# Fitting a helical minibinder to a DUF4440 protein

The target is a DUF4440 domain-containing protein from a Gemmatimonadota bacterium: MEPQSSFKPRKNGSGRSPLLVAACALLPSLCGAQVDSASIRQVLAAEDRRFGAMVHADTSALGQLLATDLTYTHTDGAQNTRAEFLRIVGTGALRYASIAPEAREVRVFGSSAIVTGQSAMRVEAGGQAHAFRIRYLAVYRHGVRGWELIAWQSTRLPT

The starting binder has 85 residues: MKELKDMTLEELFDEVQFLFRELKKIQPPSSPEYISAKFAHSMIMEEYRFKGGSLRKNLINFIRFLEKNLEANEEYKRRYGRRRR

Here is the predicted structure of the unmutated complex.
């Protein structure tokens, strides 16, 4: 009769779609896209502390925020290890007069995180002050001391 | 000997290129003097393409920085003496 066949066929293509949709909705949550707001805040806090340590030339604090396997790539393409970068800051070879981060996006992947952003920079080098803007990518790893920078790369934005 | 204030922009640029080349000969790449100079040189090269007045001041300041770091070196002094006050 009409009632039984029309109701059953109506469930055909999308009969249990709400169930399938619910299953699909759960998959993103299981992939670690869940509640990373605390990790995002922690990563940004670690980055802010790192920028502050750079501006104040506080190599003790800075050293606690840099991974032992760091690769730090400057806007001029020079690449430094953790020890070399600490020495650059400690000797004042580059003096970071100010670092003013702007819109930043953080993506957390378990114990790793990526920050993409822009920053206004004032750096003293070669007997003069240089003001410029960068777009950057930073990679952090969560270790025993918290989030540490493992990779940095920046590109100077046109003026 | 020509004073920096009396040099043309082109003469200042040529002096920067000369002094930076000489600094590279006497400073290891890891030295703070070279690192500072390399960063500044990179910035100056970008400015040279597009500017006049502010570039002139930056060139003069960078020349003085390079001279300060070169004139403390005995090998450089032996080869070139003292080029400027």

The site combines a largely hydrophobic patch (target Ile88, Leu94, Val123, Ala125, His130 and Phe132), the Gly126–Gly127 turn and neighboring Gln128, and polar groups including Thr75, Asp76, Arg87 and Arg156. The binder's second helix lies across the patch, and its third meets the turn. Nothing here was measured: all structures and effects are computed predictions. Each design is compared with its parent, the best design up to that point.

## 1. Positions 46 and 65

The binder takes glutamine in place of Glu46, which grazes target Arg156, and tryptophan in place of Phe65, which rests on target Gly126. Predicted binding is essentially unchanged, and neither is kept. Gln46 hydrogen-bonds to Arg156 and Trp65 extends to target Gly127, but the added contacts bring no evident gain.

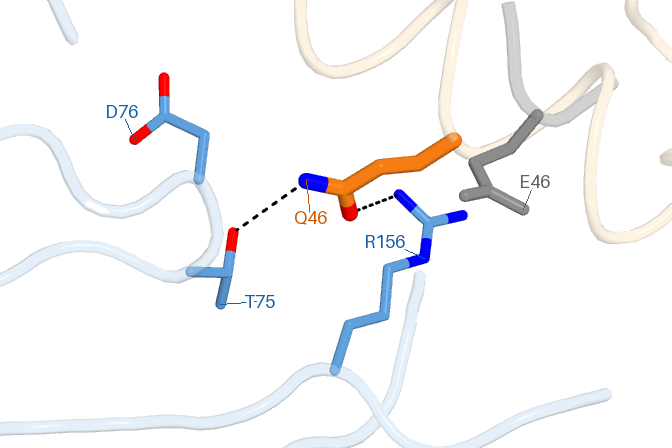
Glutamine in place of Glu46 near target Thr75, Asp76 and Arg156, with the old side chain gray, the new one orange and target residues blue. Dashes in these pictures mark polar contacts in a single prediction; the text goes by what most predictions agree on, which may be fewer bonds.

## 2. Position 35

Serine goes in place of Ile35, which lies against target Ile88 and Ala93. The substitution is predicted to be tolerated, without benefit, so the parent stands. Ser35 touches only Ile88, while binder Pro32 reaches target Arg87 and binder Lys38 hydrogen-bonds to the target Asp76 backbone, perhaps compensating.

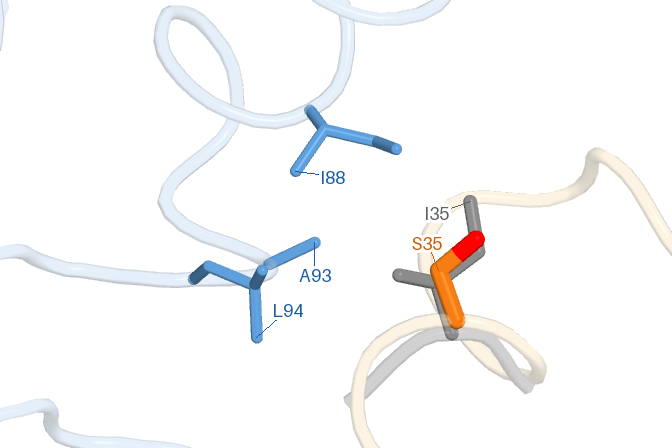
Serine in place of Ile35, with target Ile88, Ala93 and Leu94.

## 3. Positions 39 and 62

This design has aspartate in place of Phe39, which covers target Leu94, Val123, Ala125, His130 and Phe132, and isoleucine in place of Phe62, which meets target Gly126. It is a poorer predicted binder and is dropped. No reliable bound arrangement emerges. Burying a carboxylate among hydrophobic groups is probably costly, though the loss of Phe62 may contribute.

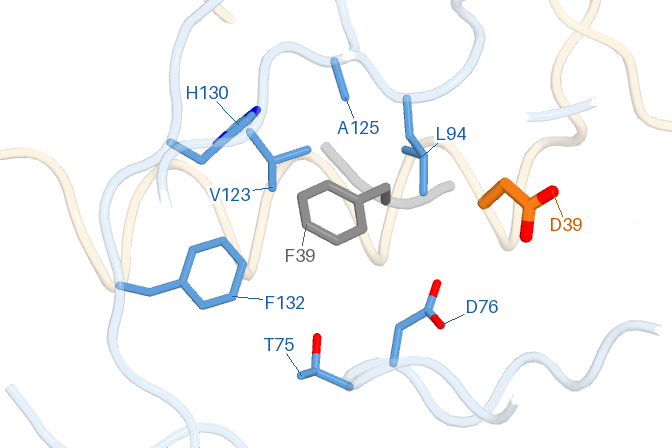
Aspartate in place of Phe39, overlaid on the parent's pose, with target Leu94, Val123, Phe132 and neighbors.

## 4. Positions 39 and 65

Tyrosine is tried in place of Phe39, on the hydrophobic patch, with histidine in place of Phe65, at the turn. Expected affinity stays about level, and the parent is retained. Tyr39 keeps the old contacts except target His130, while His65 makes no lasting contact. An aromatic ring at 39 apparently preserves the fit, and contact from 65 seems dispensable here.

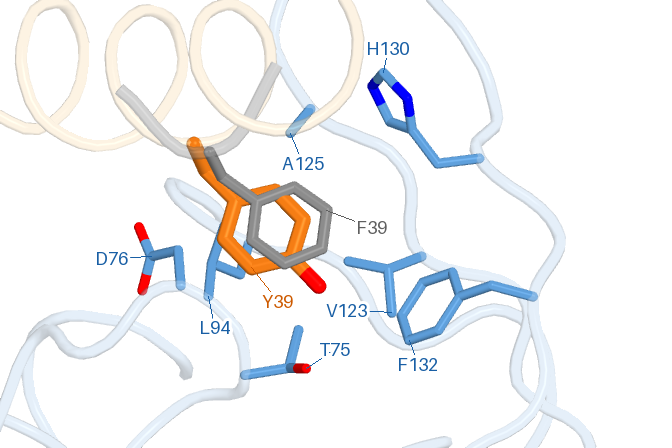
Tyrosine in place of Phe39, with target Leu94, Val123, Ala125, Phe132 and neighbors.

## 5. Position 58

Serine stands in place of Asn58, which leans on target Gln128. The modelled interface improves, and this design becomes the parent. Ser58 hydrogen-bonds to Gln128 through both side chain and backbone. Binder Asn61 also reaches Gln128, and binder Ala40 meets target Ala125. In this setting, the shorter side chain may let the helices settle closer.

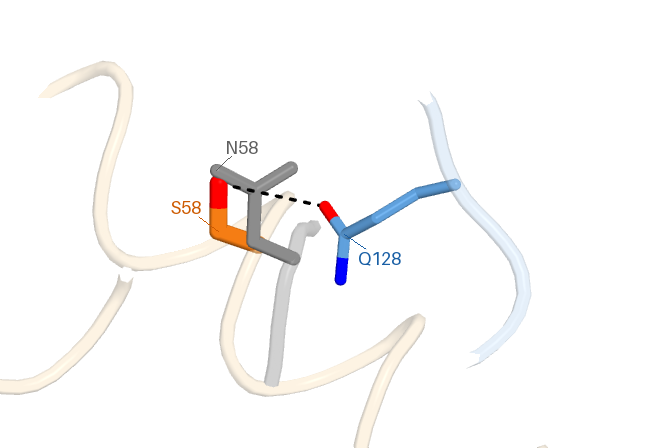
Serine in place of Asn58, beside target Gln128.

## 6. Positions 58 and 62

Asparagine returns in place of Ser58, the hydrogen-bond partner of target Gln128, and glutamine goes in place of Phe62, which contacts target Gly126. The pair is expected to reduce affinity and is discarded. Asn58 keeps only the backbone bond, and Gln62 leaves Gly126 and merely brushes Gln128. Either loss could matter, and a new backbone bond from binder Ser36 to Gly126 does not make up the difference.

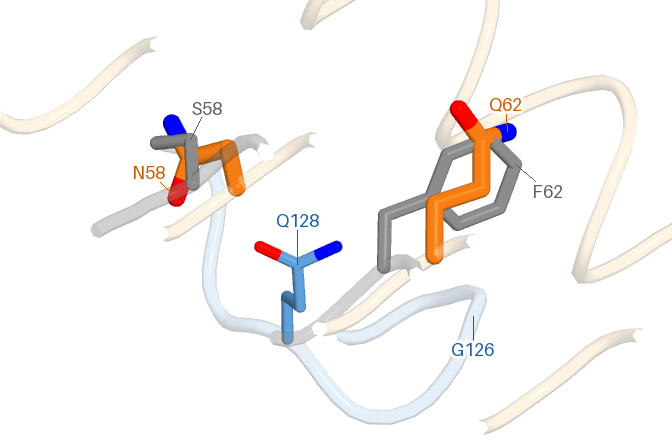
Asparagine in place of Ser58 and glutamine in place of Phe62, with target Gly126 and Gln128.

## 7. Positions 39 and 62

Here the binder carries methionine in place of Phe39, which touches target Thr75 and the patch, and asparagine in place of Phe62, which sits on target Gly126. The combination is predicted to be damaging and is not kept. The binder's placement becomes uncertain. Methionine is hydrophobic but flexible and may not substitute for a flat ring, although the second substitution confounds this reading.

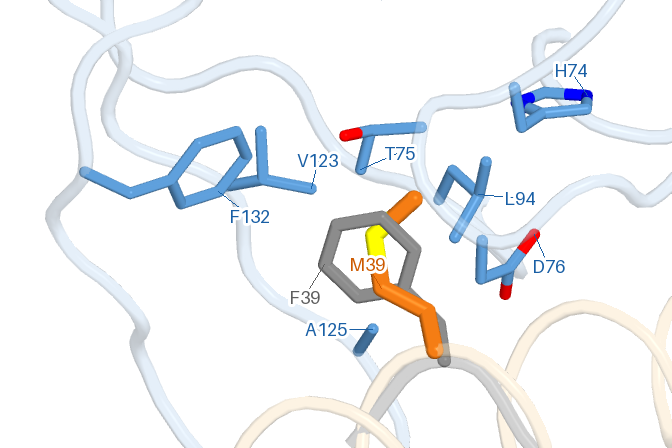
Methionine in place of Phe39, with target Thr75, Leu94, Val123, Phe132 and neighbors.

## 8. Positions 39 and 40

Asparagine in place of Phe39, on the patch, is paired with threonine in place of Ala40, which touches target Ala125. The modelled interface deteriorates sharply, and the parent remains. With no dependable pose, the cause is conjectural: a small amide would cover the patch poorly, and branched threonine may crowd Ala125.

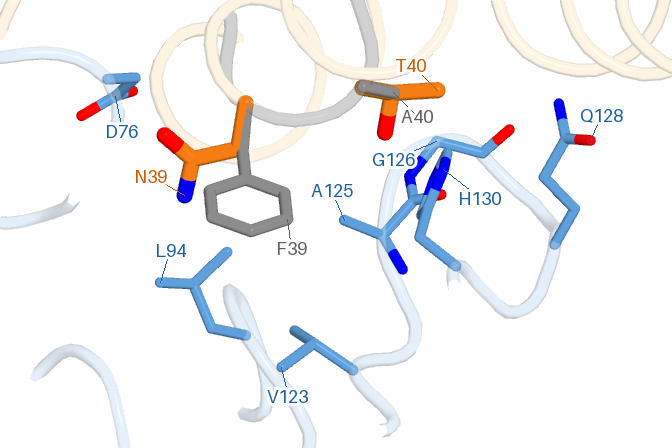
Asparagine in place of Phe39 and threonine in place of Ala40, overlaid on the parent's pose, with target Leu94, Val123, Ala125 and neighbors.

## 9. Positions 43 and 65

The binder receives phenylalanine in place of Met43, which contacts target His130, Phe132 and Arg156, and tryptophan in place of Phe65, which spans target Gly126 and Gly127. The result is a better predicted binder, and both are carried forward.

Phe43 reaches target Leu94, Val123 and Ala125 as well as His130 and Phe132, and its backbone hydrogen-bonds to Arg156. Binder Phe39 gives up Val123 and Ala125 for target His74 and Ile88, so the two rings share a wider surface. Trp65 keeps the old contacts, which points to Phe43 as the likelier contributor without isolating it.

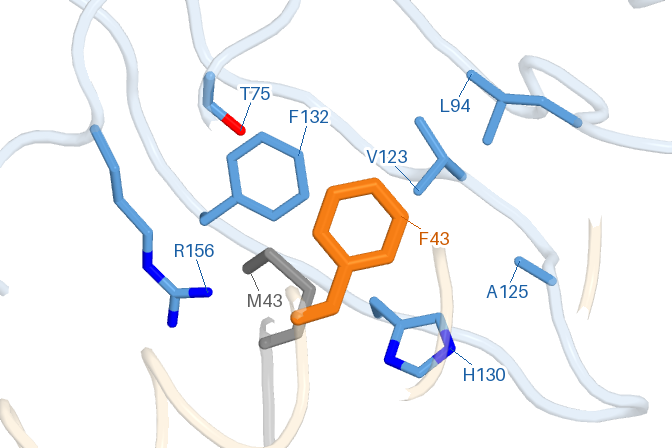
Phenylalanine in place of Met43, with target Leu94, Val123, Ala125, His130, Phe132 and neighbors.

## 10. Positions 30 and 50

Aspartate goes in place of Ser30, whose backbone hydrogen-bonds to target Arg87, and isoleucine in place of Phe50, which rests on target Pro158. The pair is expected neither to help nor to hurt, and is left behind. Asp30 adds a salt bridge to Arg87, while Ile50 touches Pro158 and target Arg156, which also pairs with binder Glu47. Such salt bridges may earn little when they compete with water.

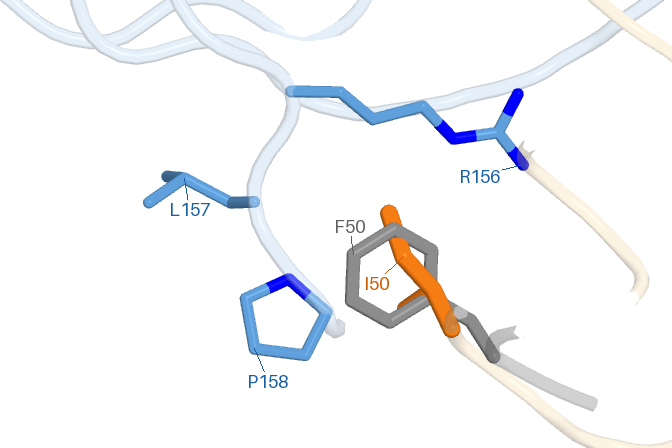
Isoleucine in place of Phe50, with target Arg156, Leu157 and Pro158.

## 11. Positions 30 and 43

This design puts glutamine in place of Ser30, bonded to target Arg87, and leucine in place of Phe43, which spans the patch. Together they are expected to hurt binding, so the parent stays. Gln30 scarcely reaches Arg87, and Leu43 keeps target His130 and Phe132 but loses Leu94, Val123 and Ala125. Leucine is probably too small, though the lost bond at 30 may also count.

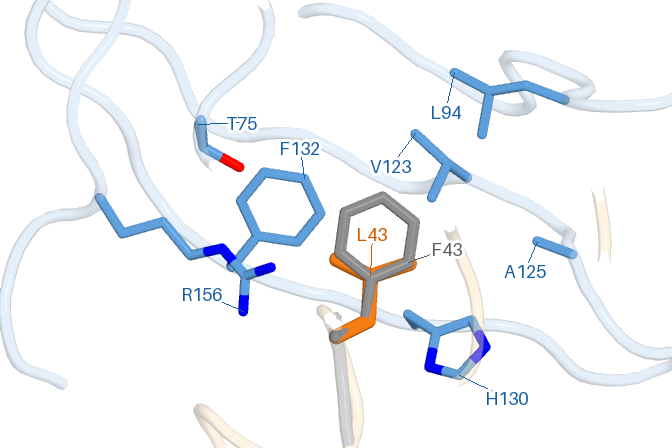
Leucine in place of Phe43, with target Leu94, Val123, Ala125, His130, Phe132 and neighbors.

## 12. Positions 32 and 47

Valine is introduced in place of Pro32, which touches target Thr91, and tyrosine in place of Glu47, which lightly contacts target Arg156. This is a much poorer predicted binder and is set aside. No trustworthy complex is obtained, and the modest original contacts do not explain why. Proline may help start the helix, or the acid may complement Arg156.

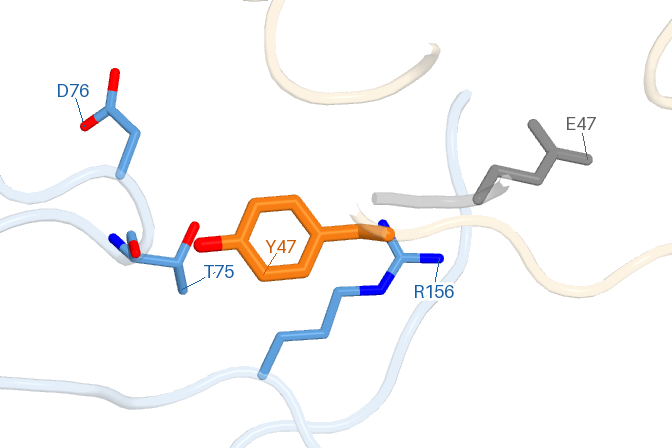
Tyrosine in place of Glu47, overlaid on the parent's pose, with target Thr75, Asp76 and Arg156.

## 13. Positions 46 and 58

The binder takes glutamine in place of Glu46, which lies against target Arg156, and asparagine in place of Ser58, whose backbone bonds to target Gln128. The pair is predicted to be advantageous and defines the new parent.

Gln46 stays against Arg156 and hydrogen-bonds to target Thr75, while Asn58 contacts Gln128 and target His130. Binder Ser42 and Glu47 gain hydrogen bonds to target Asp76 and His130, respectively, although Phe43 loses its bond to Arg156. A neutral amide may suit the vicinity of Asp76 better than an acid. Neither substitution was part of an earlier gain, so their value seems to depend on context.

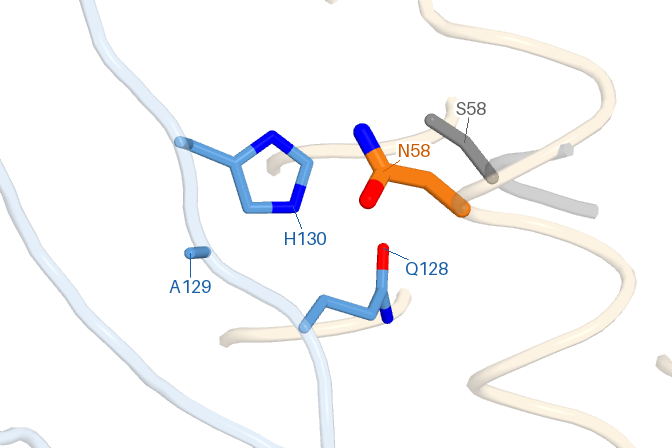
Asparagine in place of Ser58, with target Gln128, Ala129 and His130.

## 14. Position 46

Leucine alone goes in place of Gln46, which bonds to target Thr75 and touches Arg156. It is expected to reduce affinity greatly, and glutamine is retained. Leu46 still touches Arg156 but cannot make the hydrogen bond, and binder Glu47 stops resting on target His130. Since glutamate also served here, the position appears to need polarity more than mere bulk.

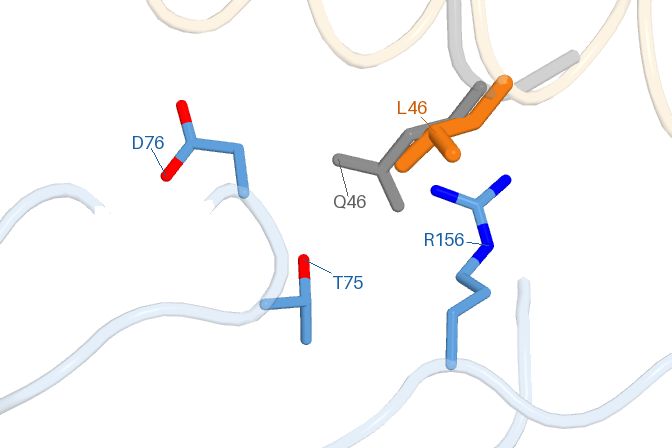
Leucine in place of Gln46, with target Thr75, Asp76 and Arg156.

## 15. Positions 30 and 40

Aspartate in place of Ser30, now only skimming target Arg87, accompanies glycine in place of Ala40, which contacts target Ala125. These substitutions are expected to enhance affinity, and both are adopted.

The backbones of Asp30 and Gly40 hydrogen-bond to target Arg87 and Gln128, respectively. Binder Glu47 gains a salt bridge with target Arg156, and binder Asn58 bonds to the target Ala129 backbone. Removing a methyl group may allow a closer approach, consistent with the predicted loss in the design carrying Thr40, but neither substitution is tested alone.

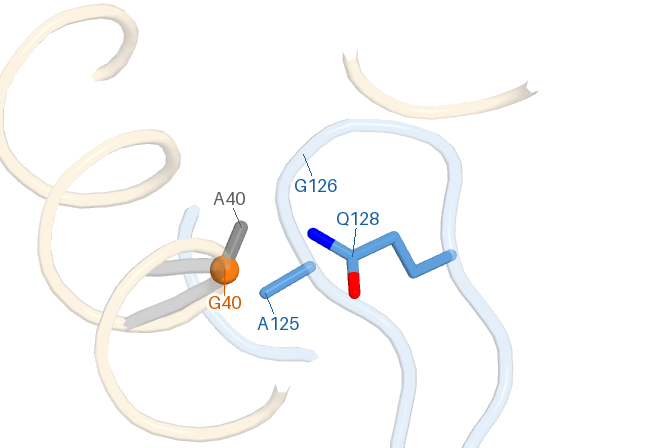
Glycine in place of Ala40, with target Ala125, Gly126 and Gln128.

## 16. Positions 43 and 61

Tyrosine goes in place of both Phe43, on the patch, and Asn61, which glances off target Gly126 and Gly127. The modelled interface deteriorates markedly, and the parent is kept. Both tyrosines touch the same residues as before, and binder Ser36 even gains a backbone bond to Gly126, so the contacts offer no explanation. A buried, unpaired hydroxyl at 43 is one possibility.

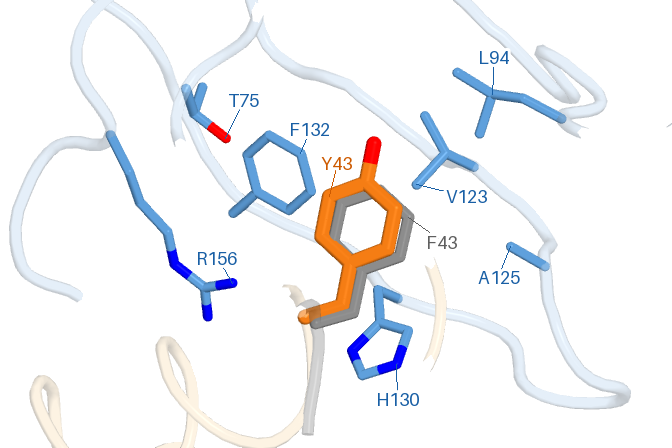
Tyrosine in place of Phe43, with target Leu94, Val123, Ala125, His130, Phe132 and neighbors.

## The resulting binder

The best overall is design 15: MKELKDMTLEELFDEVQFLFRELKKIQPPDSPEYISAKFGHSFIMQEYRFKGGSLRKNLINFIRWLEKNLEANEEYKRRYGRRRR

It differs from the start by Asp30, Gly40, Phe43, Gln46 and Trp65. It is a far better predicted binder, with a confidently modelled interface.

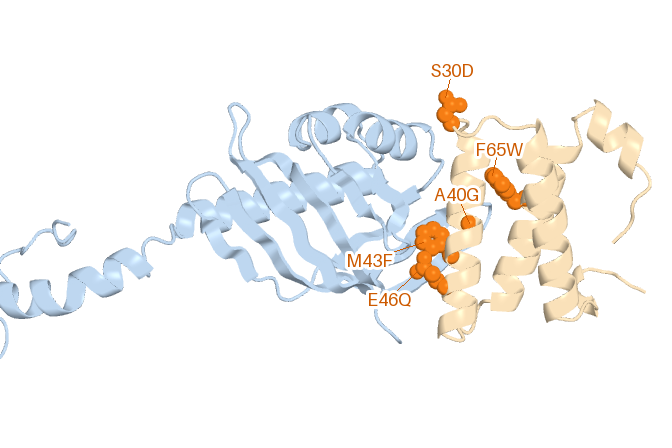
The final complex, with the target pale blue, the binder pale orange and side chains that differ from the start as orange spheres.

## What the target wants

The predictions favor an aromatic core: binder Phe39 against target His74, Ile88 and Leu94, and binder Phe43 across target Leu94, Val123, Ala125, His130 and Phe132. Binder Phe62 and Trp65 cover the glycine turn, though 65 is more permissive. A very small residue appears best at 40.

Around this core, they favor polar partners: binder Gln46 for target Thr75, Ser42 for Asp76, Glu47 for His130 and Arg156, and serine or asparagine at 58 for Gln128, depending on context. At the edge, binder Ser36 and Asp30 hydrogen-bond to target Ala93 and Arg87, respectively.

The clearest thing to avoid is leucine at 46. Nonaromatic residues at 39 or 62, leucine or tyrosine at 43, threonine at 40, and replacement of Pro32 and Glu47 also accompany poorer predictions, but only in paired substitutions, so the individual blame is less certain.